Shaping an antibody against a bacterial carrier domain

The target is a carrier domain-containing protein from Pseudomonadota, and the sequence used here may be just one domain of it. Its binding site is mostly helical, with some loops, and mixes acidic side chains with hydrophobic ones.

Target sequence: MELAEITKTVISLARKVDEKNITLTPESALVADLGLESVQIIEFLCEVEDHFDIVIGEDSLADVVTVSDLAELVYHLSREKKL

The binder is an antibody Fv with a heavy chain (HC) and a light chain (LC), and it starts as: VH: QVQLPESGPRLVKPSETLSLTCSVSGESISNGDQFWTWIRQHPGKGLEWIGNILYTGRTRYSPSLKTRLTISIDTSKNQFYLRLNSATAADTAVYYCARAKLIFNGGHLGYLVMDVWGQGTTVTVSS VL: DIVMTQSPLSLPVTPGEPASISCRSSQSQSEFSRFTYVDWYLQKPGQSPQLLIYLSSTRFSGVPDRFSGSGSGTYFTLKISRVEAEDVGVYYCMQKPEGLRTFGQGTKVEIK

Modelled complex:
């Protein structure tokens, strides 16, 4: 799955937890712009894991700020799983 | 103040199931931002992470124990449970429950740490 | 499976002197990550473990600044700049590969 398709899916999943109903772009900050709290972050991460059939370990979360960052992490994890 | 007392039988016979309860007080186990965790401590090996559970029932298990392991949760009793089938002497340990909570670091998605631990309960597997 | 190997396993110390504990991982973290995902715990005698350091070098709330962590790749270090009597106990490093957690064997710090 290409990065552009992953990015669209991440945005779609983020809308399930977006209480501010803002316009989401790849540059949107998951915490700062969407205002996600810890409960929503965990719900969102579980949705992403289930959709892409991956495990998002805590060893990667501190590197994620934006939708694009998360999409790149998903792309990376999806390729590692298939090796 | 959050407390996580562990309880269950202190002696388990080989081949039987090791079963423990963690009773959560001071907060609801249904909080969706925390992973409820089992860890054990074998005297010769130190700490070993067993697995965790989210309030939805979603689990992650240590690969070395996965085939014998069930972690479950009962939100109505504010408890979560450890069941380890086919016990052997190698399962003799102090068993802890712990809370893994998301902490924020610089505006990123955060980082999960085990910030609250139970007192531990000793389980011996012996004939 | 990732194996975390600590050195030394036993560390007798004199109060007021520095101490250093190392931890080695059998695998590097992903080159994708900017952070080192290693945590350090202390289990004082008769107590449950307590968090000291997370993300390799960040002190948890209430942890004295004499504790510091560092490291990258496969090699990580916890240092105590001036050991105090209350610092005795067993120190564990932990790595978090793919949502799992793997501890080192522990380093027992005790007064000479």
């Amino acid at each position: 799955m290409e990065l552009a398709e992953i990015t669209k899916t991440v945005i779609s999943l983020a809308r399930k937890v977006d209480e501010k109903n803002i316009t989401l772009t790849p540059e949107s900050a998951l915490v700062a712009d969407l205002g996600l709290e810890s409960v929503q972050i965990i719900e969102f991460l579980c949705e992403v894991e289930d959709h892409f059939d991956i495990v998002i370990g805590e060893d990667s979360l501190a590197d994620v700020v934006t939708v694009s960052d998360l999409a790149e992490l998903v792309y990376h994890l999806s390729r590692e799983k298939k090796l | 103040q959050v407390q996580l007392p562990e309880s269950g039988p202190r002696l388990v016979k080989p081949s039987e199931t090791l079963s423990l309860t963690c009773s959560v007080s001071g907060e609801s186990i249904s909080n969706g931002d925390q992973f409820w965790t089992w860890i054990r401590q074998h005297p010769g090996k130190g700490l070993e992470w067993i697995g965790n559970i989210l309030y939805t029932g979603r689990t992650r298990y240590s690969p070395s124990l996965k085939t014998r392991l069930t972690i479950s949760i009962d939100t109505s009793k504010n408890q979560f449970y450890l069941r380890l089938n086919s016990a052997t002497a190698a399962d003799t340990a102090v068993y802890y429950c712990a809370r893994a909570k998301l902490i924020f670091n610089g505006g990123h998605l955060g980082y999960l740490v085990m910030d609250v631990w139970g007192q531990g309960t000793t389980v011996t597997v012996s004939s | 499976d990732i194996v975390m190997t600590q050195s030394p396993l036993s560390l007798p110390v004199t109060p007021g002197e520095p101490a250093s504990i190392s931890c080695r991982s059998s695998q590097s973290q992903s080159e994708f990550s900017r952070f080192t995902y290693v945590d350090w715990y202390l289990q004082k005698p008769g107590q449950s473990p307590q968090l000291l350091i997370y993300l390799s070098s960040t002190r948890f709330s209430g942890v004295p600044d004499r504790f510091s962590g560092s490291g990258s790749g496969t090699y990580f270090t916890l240092k105590i700049s001036r050991v105090e009597a209350e610092d005795v106990g067993v120190y564990y490093c932990m790595q978090k590969p793919e949502g799992l957690r793997t501890f080192g064997q522990g380093t027992k710090v005790e007064i000479k």

All structures and binding effects described here come from computation, not from experiment. Binder residues carry HC or LC, and unprefixed residues belong to the target. Numbering runs sequentially along each chain rather than by an antibody scheme. Each step mutates the best design so far, called the reference, and is compared with it.

HC His108, in CDR-H3, hydrogen-bonds to the backbone of the target's Ala62 and rests against Ala62 and Val65. If HC H108G went into the binder, would the complex be more or less stable? More stable, by prediction, and this becomes the reference. Glycine only grazes the target, while HC Leu102 gains contact with Ile42 and LC Ser30 loses a hydrogen bond to His76. Removing the ring may let the loop settle more comfortably.

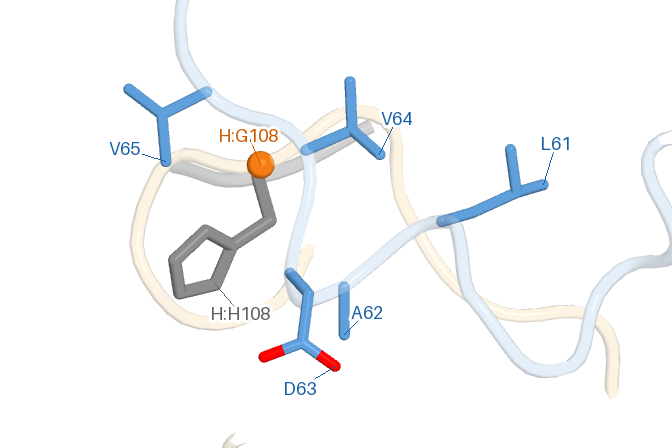
HC H108G beside target Leu61 through Val65, with the old side chain in gray, the new in orange and target residues in blue. Here and below, any dashes link polar atoms that lie close in one sampled model; the discussion ignores those that don't recur across predictions.

LC Gly99, in CDR-L3, skims Gly57, Glu58 and Asp59. Does LC G99N leave binding intact? Yes, predicted binding is essentially untouched, and the reference stays. Asparagine leans on Gly57, a contact that seems to add little.

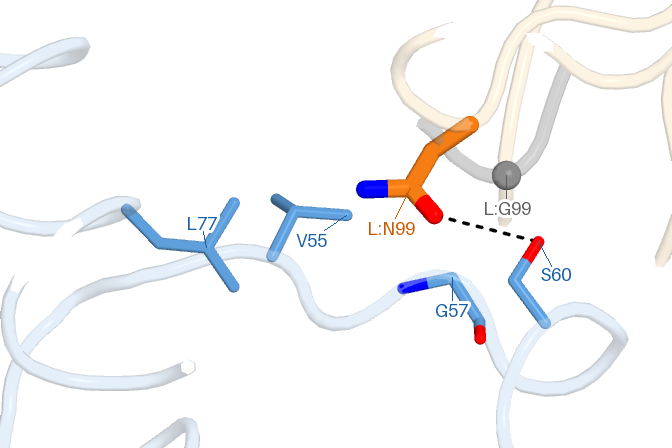
LC G99N near target Val55, Gly57, Ser60 and Leu77, with the old binder laid onto the new pose.

HC Arg58, in CDR-H2, lies against Cys46 and forms salt bridges with Glu49 and Asp50. Does HC R58Y weaken or strengthen the association? It weakens it greatly in the model, so arginine stays. Tyrosine offers just a hydrogen bond to Glu49, and neighboring HC Arg60 also loses its bridge to that residue. A neutral ring probably cannot replace a positive charge facing these acids.

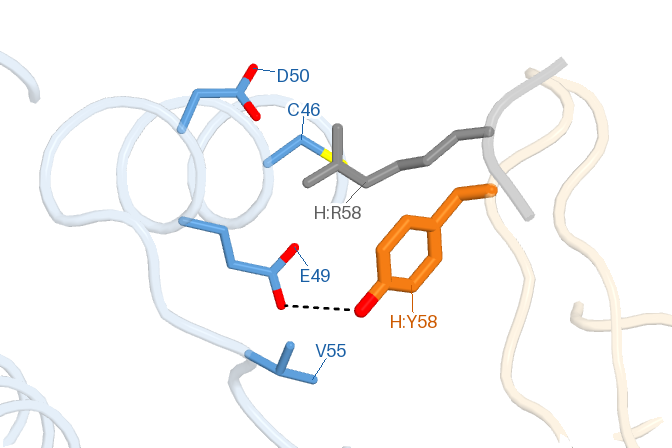
HC R58Y with target Cys46, Glu49, Asp50 and Val55.

LC Lys96, in CDR-L3, only brushes Glu58 and Asp59. True or false: would LC K96A boost affinity? True, predicted affinity goes up, and the mutation is kept. Alanine makes faint contact with Asp59, and LC Tyr37 loses a hydrogen bond to that residue's backbone. These contacts do not explain the gain, though a lysine that forms no salt bridge may be costly to accommodate.

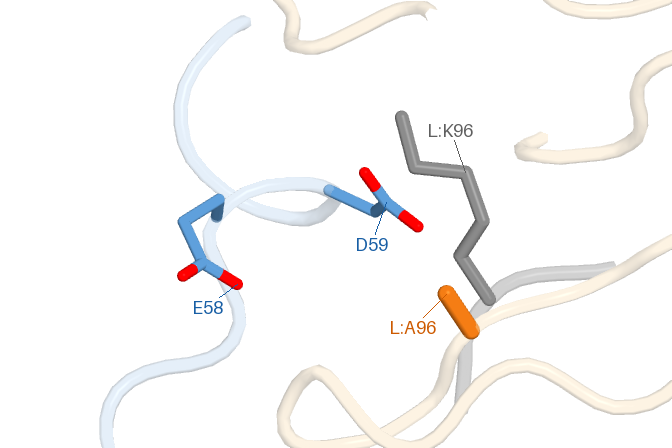
LC K96A with target Glu58 and Asp59.

HC Tyr111 has no steady target contact, LC Glu98 sits near the like-charged Glu80, and LC Gly99 skims Gly57 and Glu58. Would a variant combining HC Y111I, LC E98Y and LC G99A bind better or worse than the reference? Neither; it is predicted to bind about the same, and none is kept. The isoleucine finds no steady partner, the new tyrosine rests on Glu80, and the alanine grazes Val55 through Glu58. Removing an apparent repulsion brings no net gain in this combination.

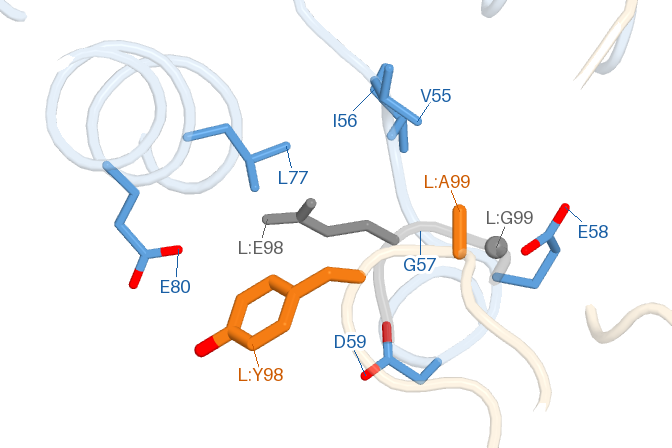
LC E98Y and LC G99A with target Val55 through Asp59, Leu77 and Glu80.

HC Gly110, in CDR-H3, makes a backbone-to-backbone hydrogen bond with Ala62. With HC G110D, would the complex be more or less stable? Far less stable, the model predicts, and glycine stays. Aspartate bonds to Ser38, but the link to Ala62 disappears and HC Phe104 comes away from Ser38 and Ile41. A charged side chain here probably disturbs how the loop sits.

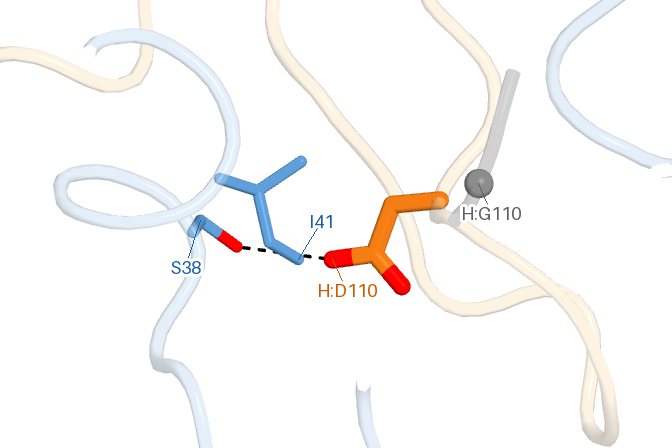
HC G110D with target Ser38 and Ile41.

HC Leu102, also in CDR-H3, now packs against Ser38 and Ile41. Does HC L102N leave binding intact? No, it impairs predicted binding and is dropped. Asparagine hardly reaches Ser38, and HC Phe104 trades Ser38 and Ile41 for Ala62. The small polar amide likely covers this helical surface too poorly.

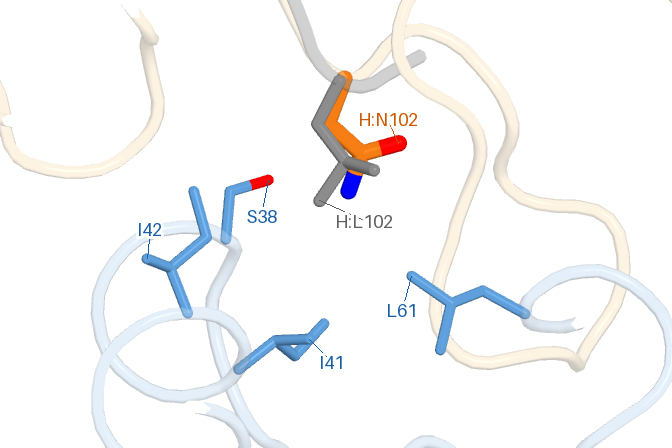
HC L102N with target Ser38, Ile41, Ile42 and Leu61.

HC Gly32 grazes Val39 and Ile42, HC Arg60 forms salt bridges with Glu49 and Glu58 and bonds to the Ile56 backbone, and LC Phe35 lies on Ala62 and Asp63. Do HC G32L, HC R60K and LC F35L together weaken or strengthen the association? They weaken it sharply in the prediction, and all are discarded. HC Leu32 meets Val39, while HC Lys60 keeps both bridges and touches Val55 but loses the backbone bond. LC Leu35 holds only Asp63, and other HC packing on Ser38, Val39 and Leu45 is lost. The blame cannot be assigned to any one mutation.

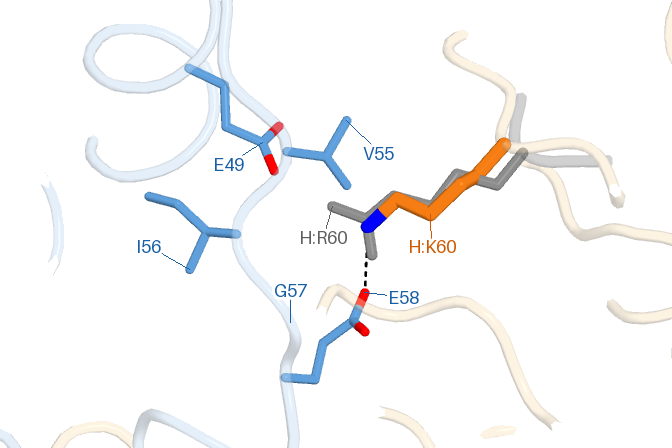
HC R60K with target Glu49 and Val55 through Glu58.

HC Leu102 rests on Ser38 and Ile41, LC Phe32 now has no steady contact, and LC Phe35 covers Ala62 and Asp63. True or false: would HC L102H, LC F32Y and LC F35H together boost affinity? True, computed affinity rises, and all three enter the reference. HC His102 packs against Ser38, Ile41 and Ile42 and takes over hydrogen bonding to Ser38 from HC Asp33. LC Tyr32 lies on Leu73 and His76, and LC His35 hydrogen-bonds to Asp63 through both backbone and side chain. HC Phe104 shifts from Ser38 to Val31 and Glu37, and HC Asn105 bonds to the Ala62 backbone. Rings that both pack and hydrogen-bond may suit this mixed surface, but the credit belongs to the set.

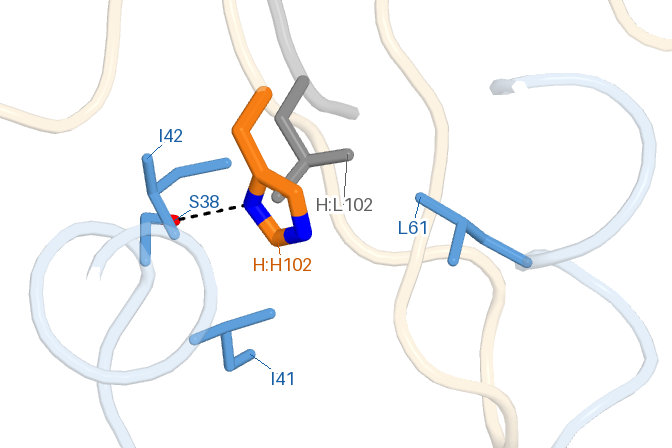
HC L102H with target Ser38, Ile41, Ile42 and Leu61.

LC His35, in CDR-L1, holds Asp63 by packing and hydrogen bonds. Would the LC H35Y variant bind better or worse than the reference? About the same, by prediction, so histidine stays. Tyrosine covers Ala62 and Asp63 without those bonds, but LC Ser33 and LC Arg34 engage Asp63 instead, which may compensate.

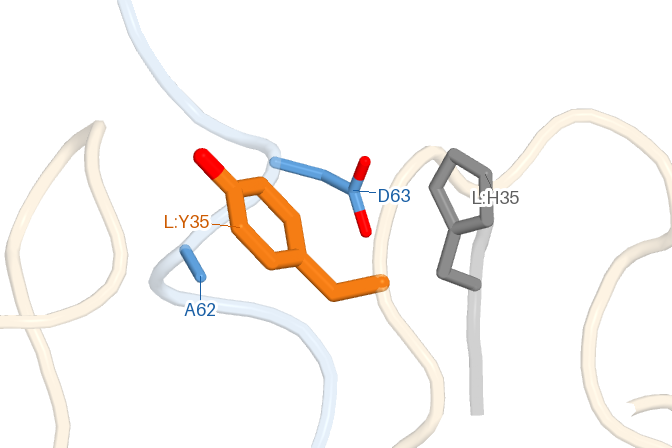
LC H35Y with target Ala62 and Asp63, the old binder laid onto the new pose.

LC Arg34 makes only glancing contact with Asp63 in the reference. If LC R34K went in, would the complex be more or less stable? About equally stable in the model, and the reference is unchanged. Lysine keeps the charge and has no steady contact, so there is probably little to lose.

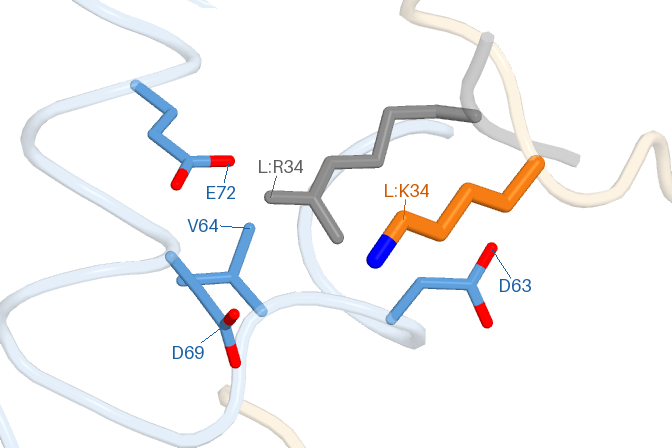
LC R34K with target Asp63, Val64, Asp69 and Glu72.

LC Gln27, in CDR-L1, just reaches Asp59. Does LC Q27K leave binding intact? Yes, modelled binding hardly moves, and the mutation is not kept. Lysine also just reaches Asp59 and forms no salt bridge, suggesting that a positive charge merely near an acid is not enough.

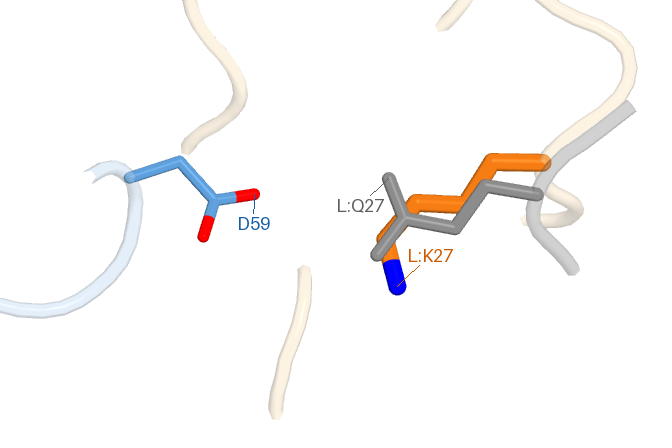
LC Q27K with target Asp59.

HC Leu112, in CDR-H3, leans on Glu58. Does HC L112F weaken or strengthen the association? It is predicted to do neither, and leucine stays. Phenylalanine adds Ile42 and Leu61, but HC Phe35 loses Ile42 and HC His102 loses Ile41 and Ile42. The larger ring seems to gain its contacts at its neighbors' expense.

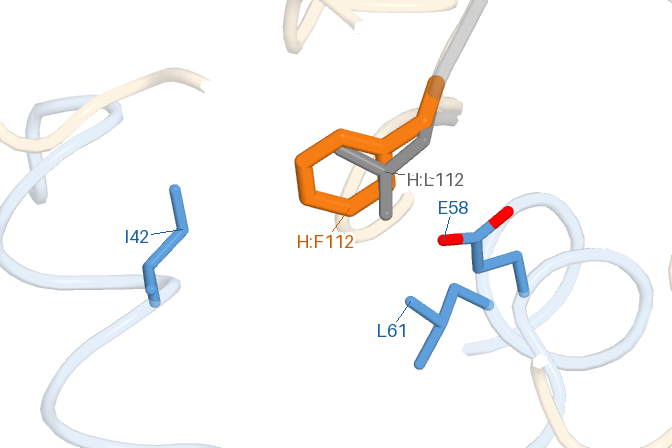
HC L112F with target Ile42, Glu58 and Leu61.

HC Gly107, in CDR-H3, lightly brushes Val64 and Val65. True or false: would HC G107L boost affinity? False; predicted affinity goes down, and glycine stays. Leucine only grazes Val31, Val64 and Val65, while HC Asn105 loses its hold on Ala62. The added bulk may shift the loop without finding a pocket of its own.

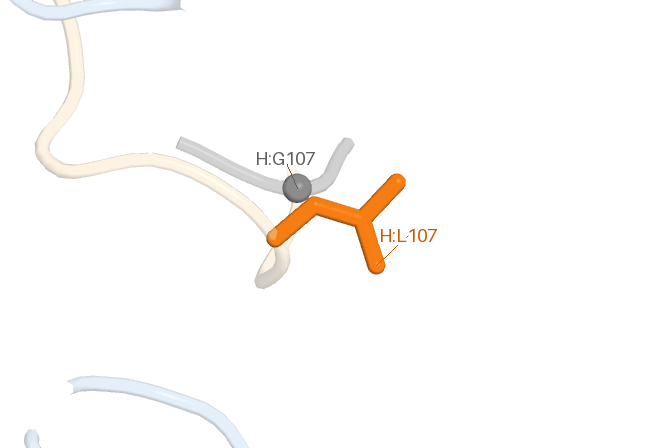
HC G107L, with no target residue close enough to be drawn.

LC Ala96 now sits against Glu58. Would the LC A96V variant bind better or worse than the reference? Neither, according to the prediction, so alanine remains. Valine makes the same contact, suggesting that either compact, neutral side chain fits.

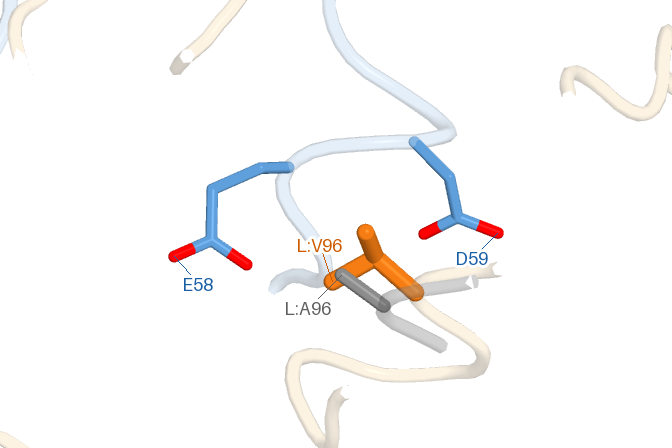
LC A96V with target Glu58 and Asp59.

LC Tyr37, in CDR-L1, lies across Asp59, Ala62 and Asp63 and hydrogen-bonds to Asp63. With LC Y37H, would the complex be more or less stable? About equally stable, as computed, and tyrosine stays. Histidine keeps the hydrogen bond but gives up the packing. LC His35 loses a bond to Asp63 but meets Ser60, and LC Leu55 meets Ala62, perhaps offsetting the losses.

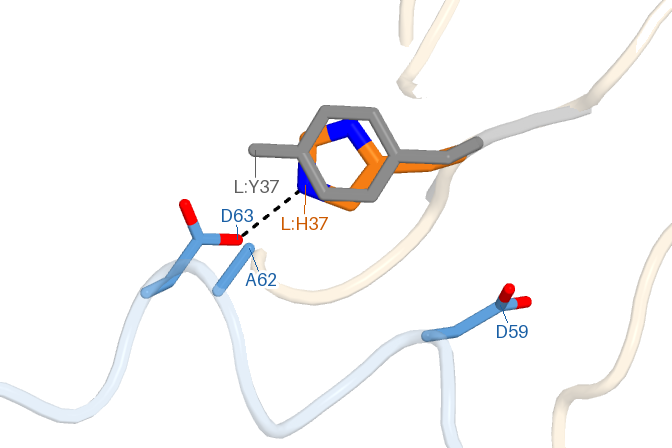
LC Y37H with target Asp59, Ala62 and Asp63.

LC Tyr32 rests on Leu73 and His76. Does LC Y32N leave binding intact? Yes, predicted binding is essentially untouched, and the reference stands. Asparagine has no steady contact, while LC Ser33 and LC Arg34 bond to Asp63 and LC His35 replaces HC Asn105 at the Ala62 backbone. The ring's contacts appear dispensable when the loop can rearrange.

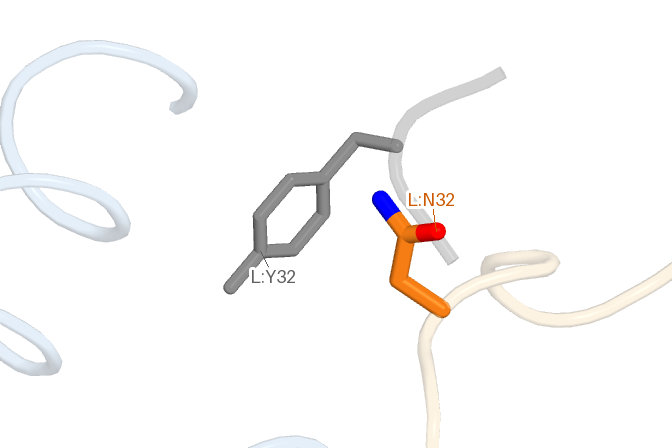
LC Y32N, with the old binder laid onto the new pose and no target residue close enough to be drawn.

HC Arg58 still lies against Cys46 and pairs with Glu49 and Asp50. Does HC R58E weaken or strengthen the association? It is predicted to weaken it severely, and arginine stays. The variant cannot be placed on the target with confidence, so its contacts are unknown. Repulsion between acids is a likely cause, consistent with the loss when tyrosine removes the same positive charge.

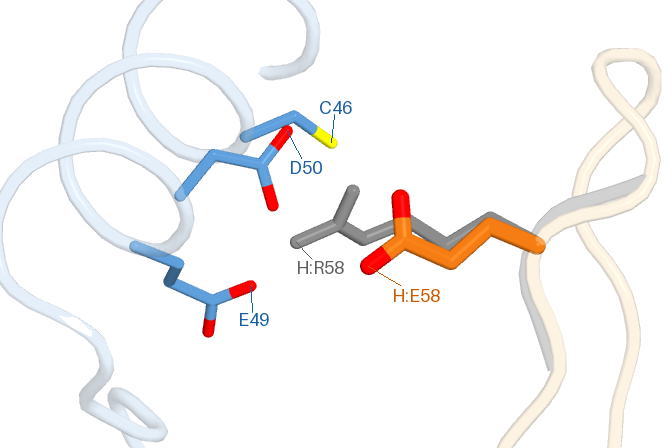
HC R58E with target Cys46, Glu49 and Asp50, the variant laid onto the earlier design's pose.

The best design overall carries HC L102H, HC H108G, LC F32Y, LC F35H and LC K96A. It is predicted to bind far better than the starting antibody, with a confidently modelled interface.

Final sequence: VH: QVQLPESGPRLVKPSETLSLTCSVSGESISNGDQFWTWIRQHPGKGLEWIGNILYTGRTRYSPSLKTRLTISIDTSKNQFYLRLNSATAADTAVYYCARAKHIFNGGGLGYLVMDVWGQGTTVTVSS VL: DIVMTQSPLSLPVTPGEPASISCRSSQSQSEYSRHTYVDWYLQKPGQSPQLLIYLSSTRFSGVPDRFSGSGSGTYFTLKISRVEAEDVGVYYCMQAPEGLRTFGQGTKVEIK

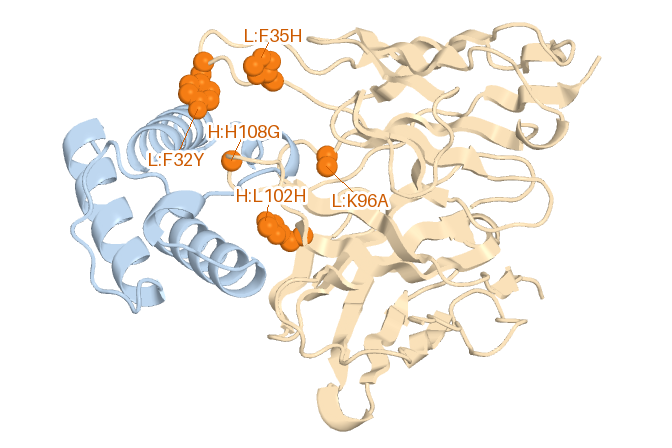
The whole final complex, with the target in pale blue, the binder in pale orange and side chains that differ from the start as orange spheres.

For this target, the predictions favor positive charge in CDR-H2. HC Arg58 should face Glu49 and Asp50, where tyrosine and glutamate both cost heavily. HC Arg60 bridges Glu49 and Glu58, though it is never mutated alone.

They also favor a closely fitting CDR-H3. HC Phe104 and HC Leu109, neither of them varied, cover the hydrophobic surface around Ile41, and HC position 102 does better with a side chain that packs there, leucine or histidine, than with asparagine. Glycine is preferred at HC positions 107, 108 and 110, where the loop runs along Leu61 to Val65, so bulk or charge there is best avoided.

On the light chain, the predictions favor a small neutral residue at LC position 96 and hydrogen bonds from CDR-L1 to Asp63, which several residues can supply. They offer little reward for extra charge or packing at the edge of the site, or for a larger ring that only displaces its neighbors.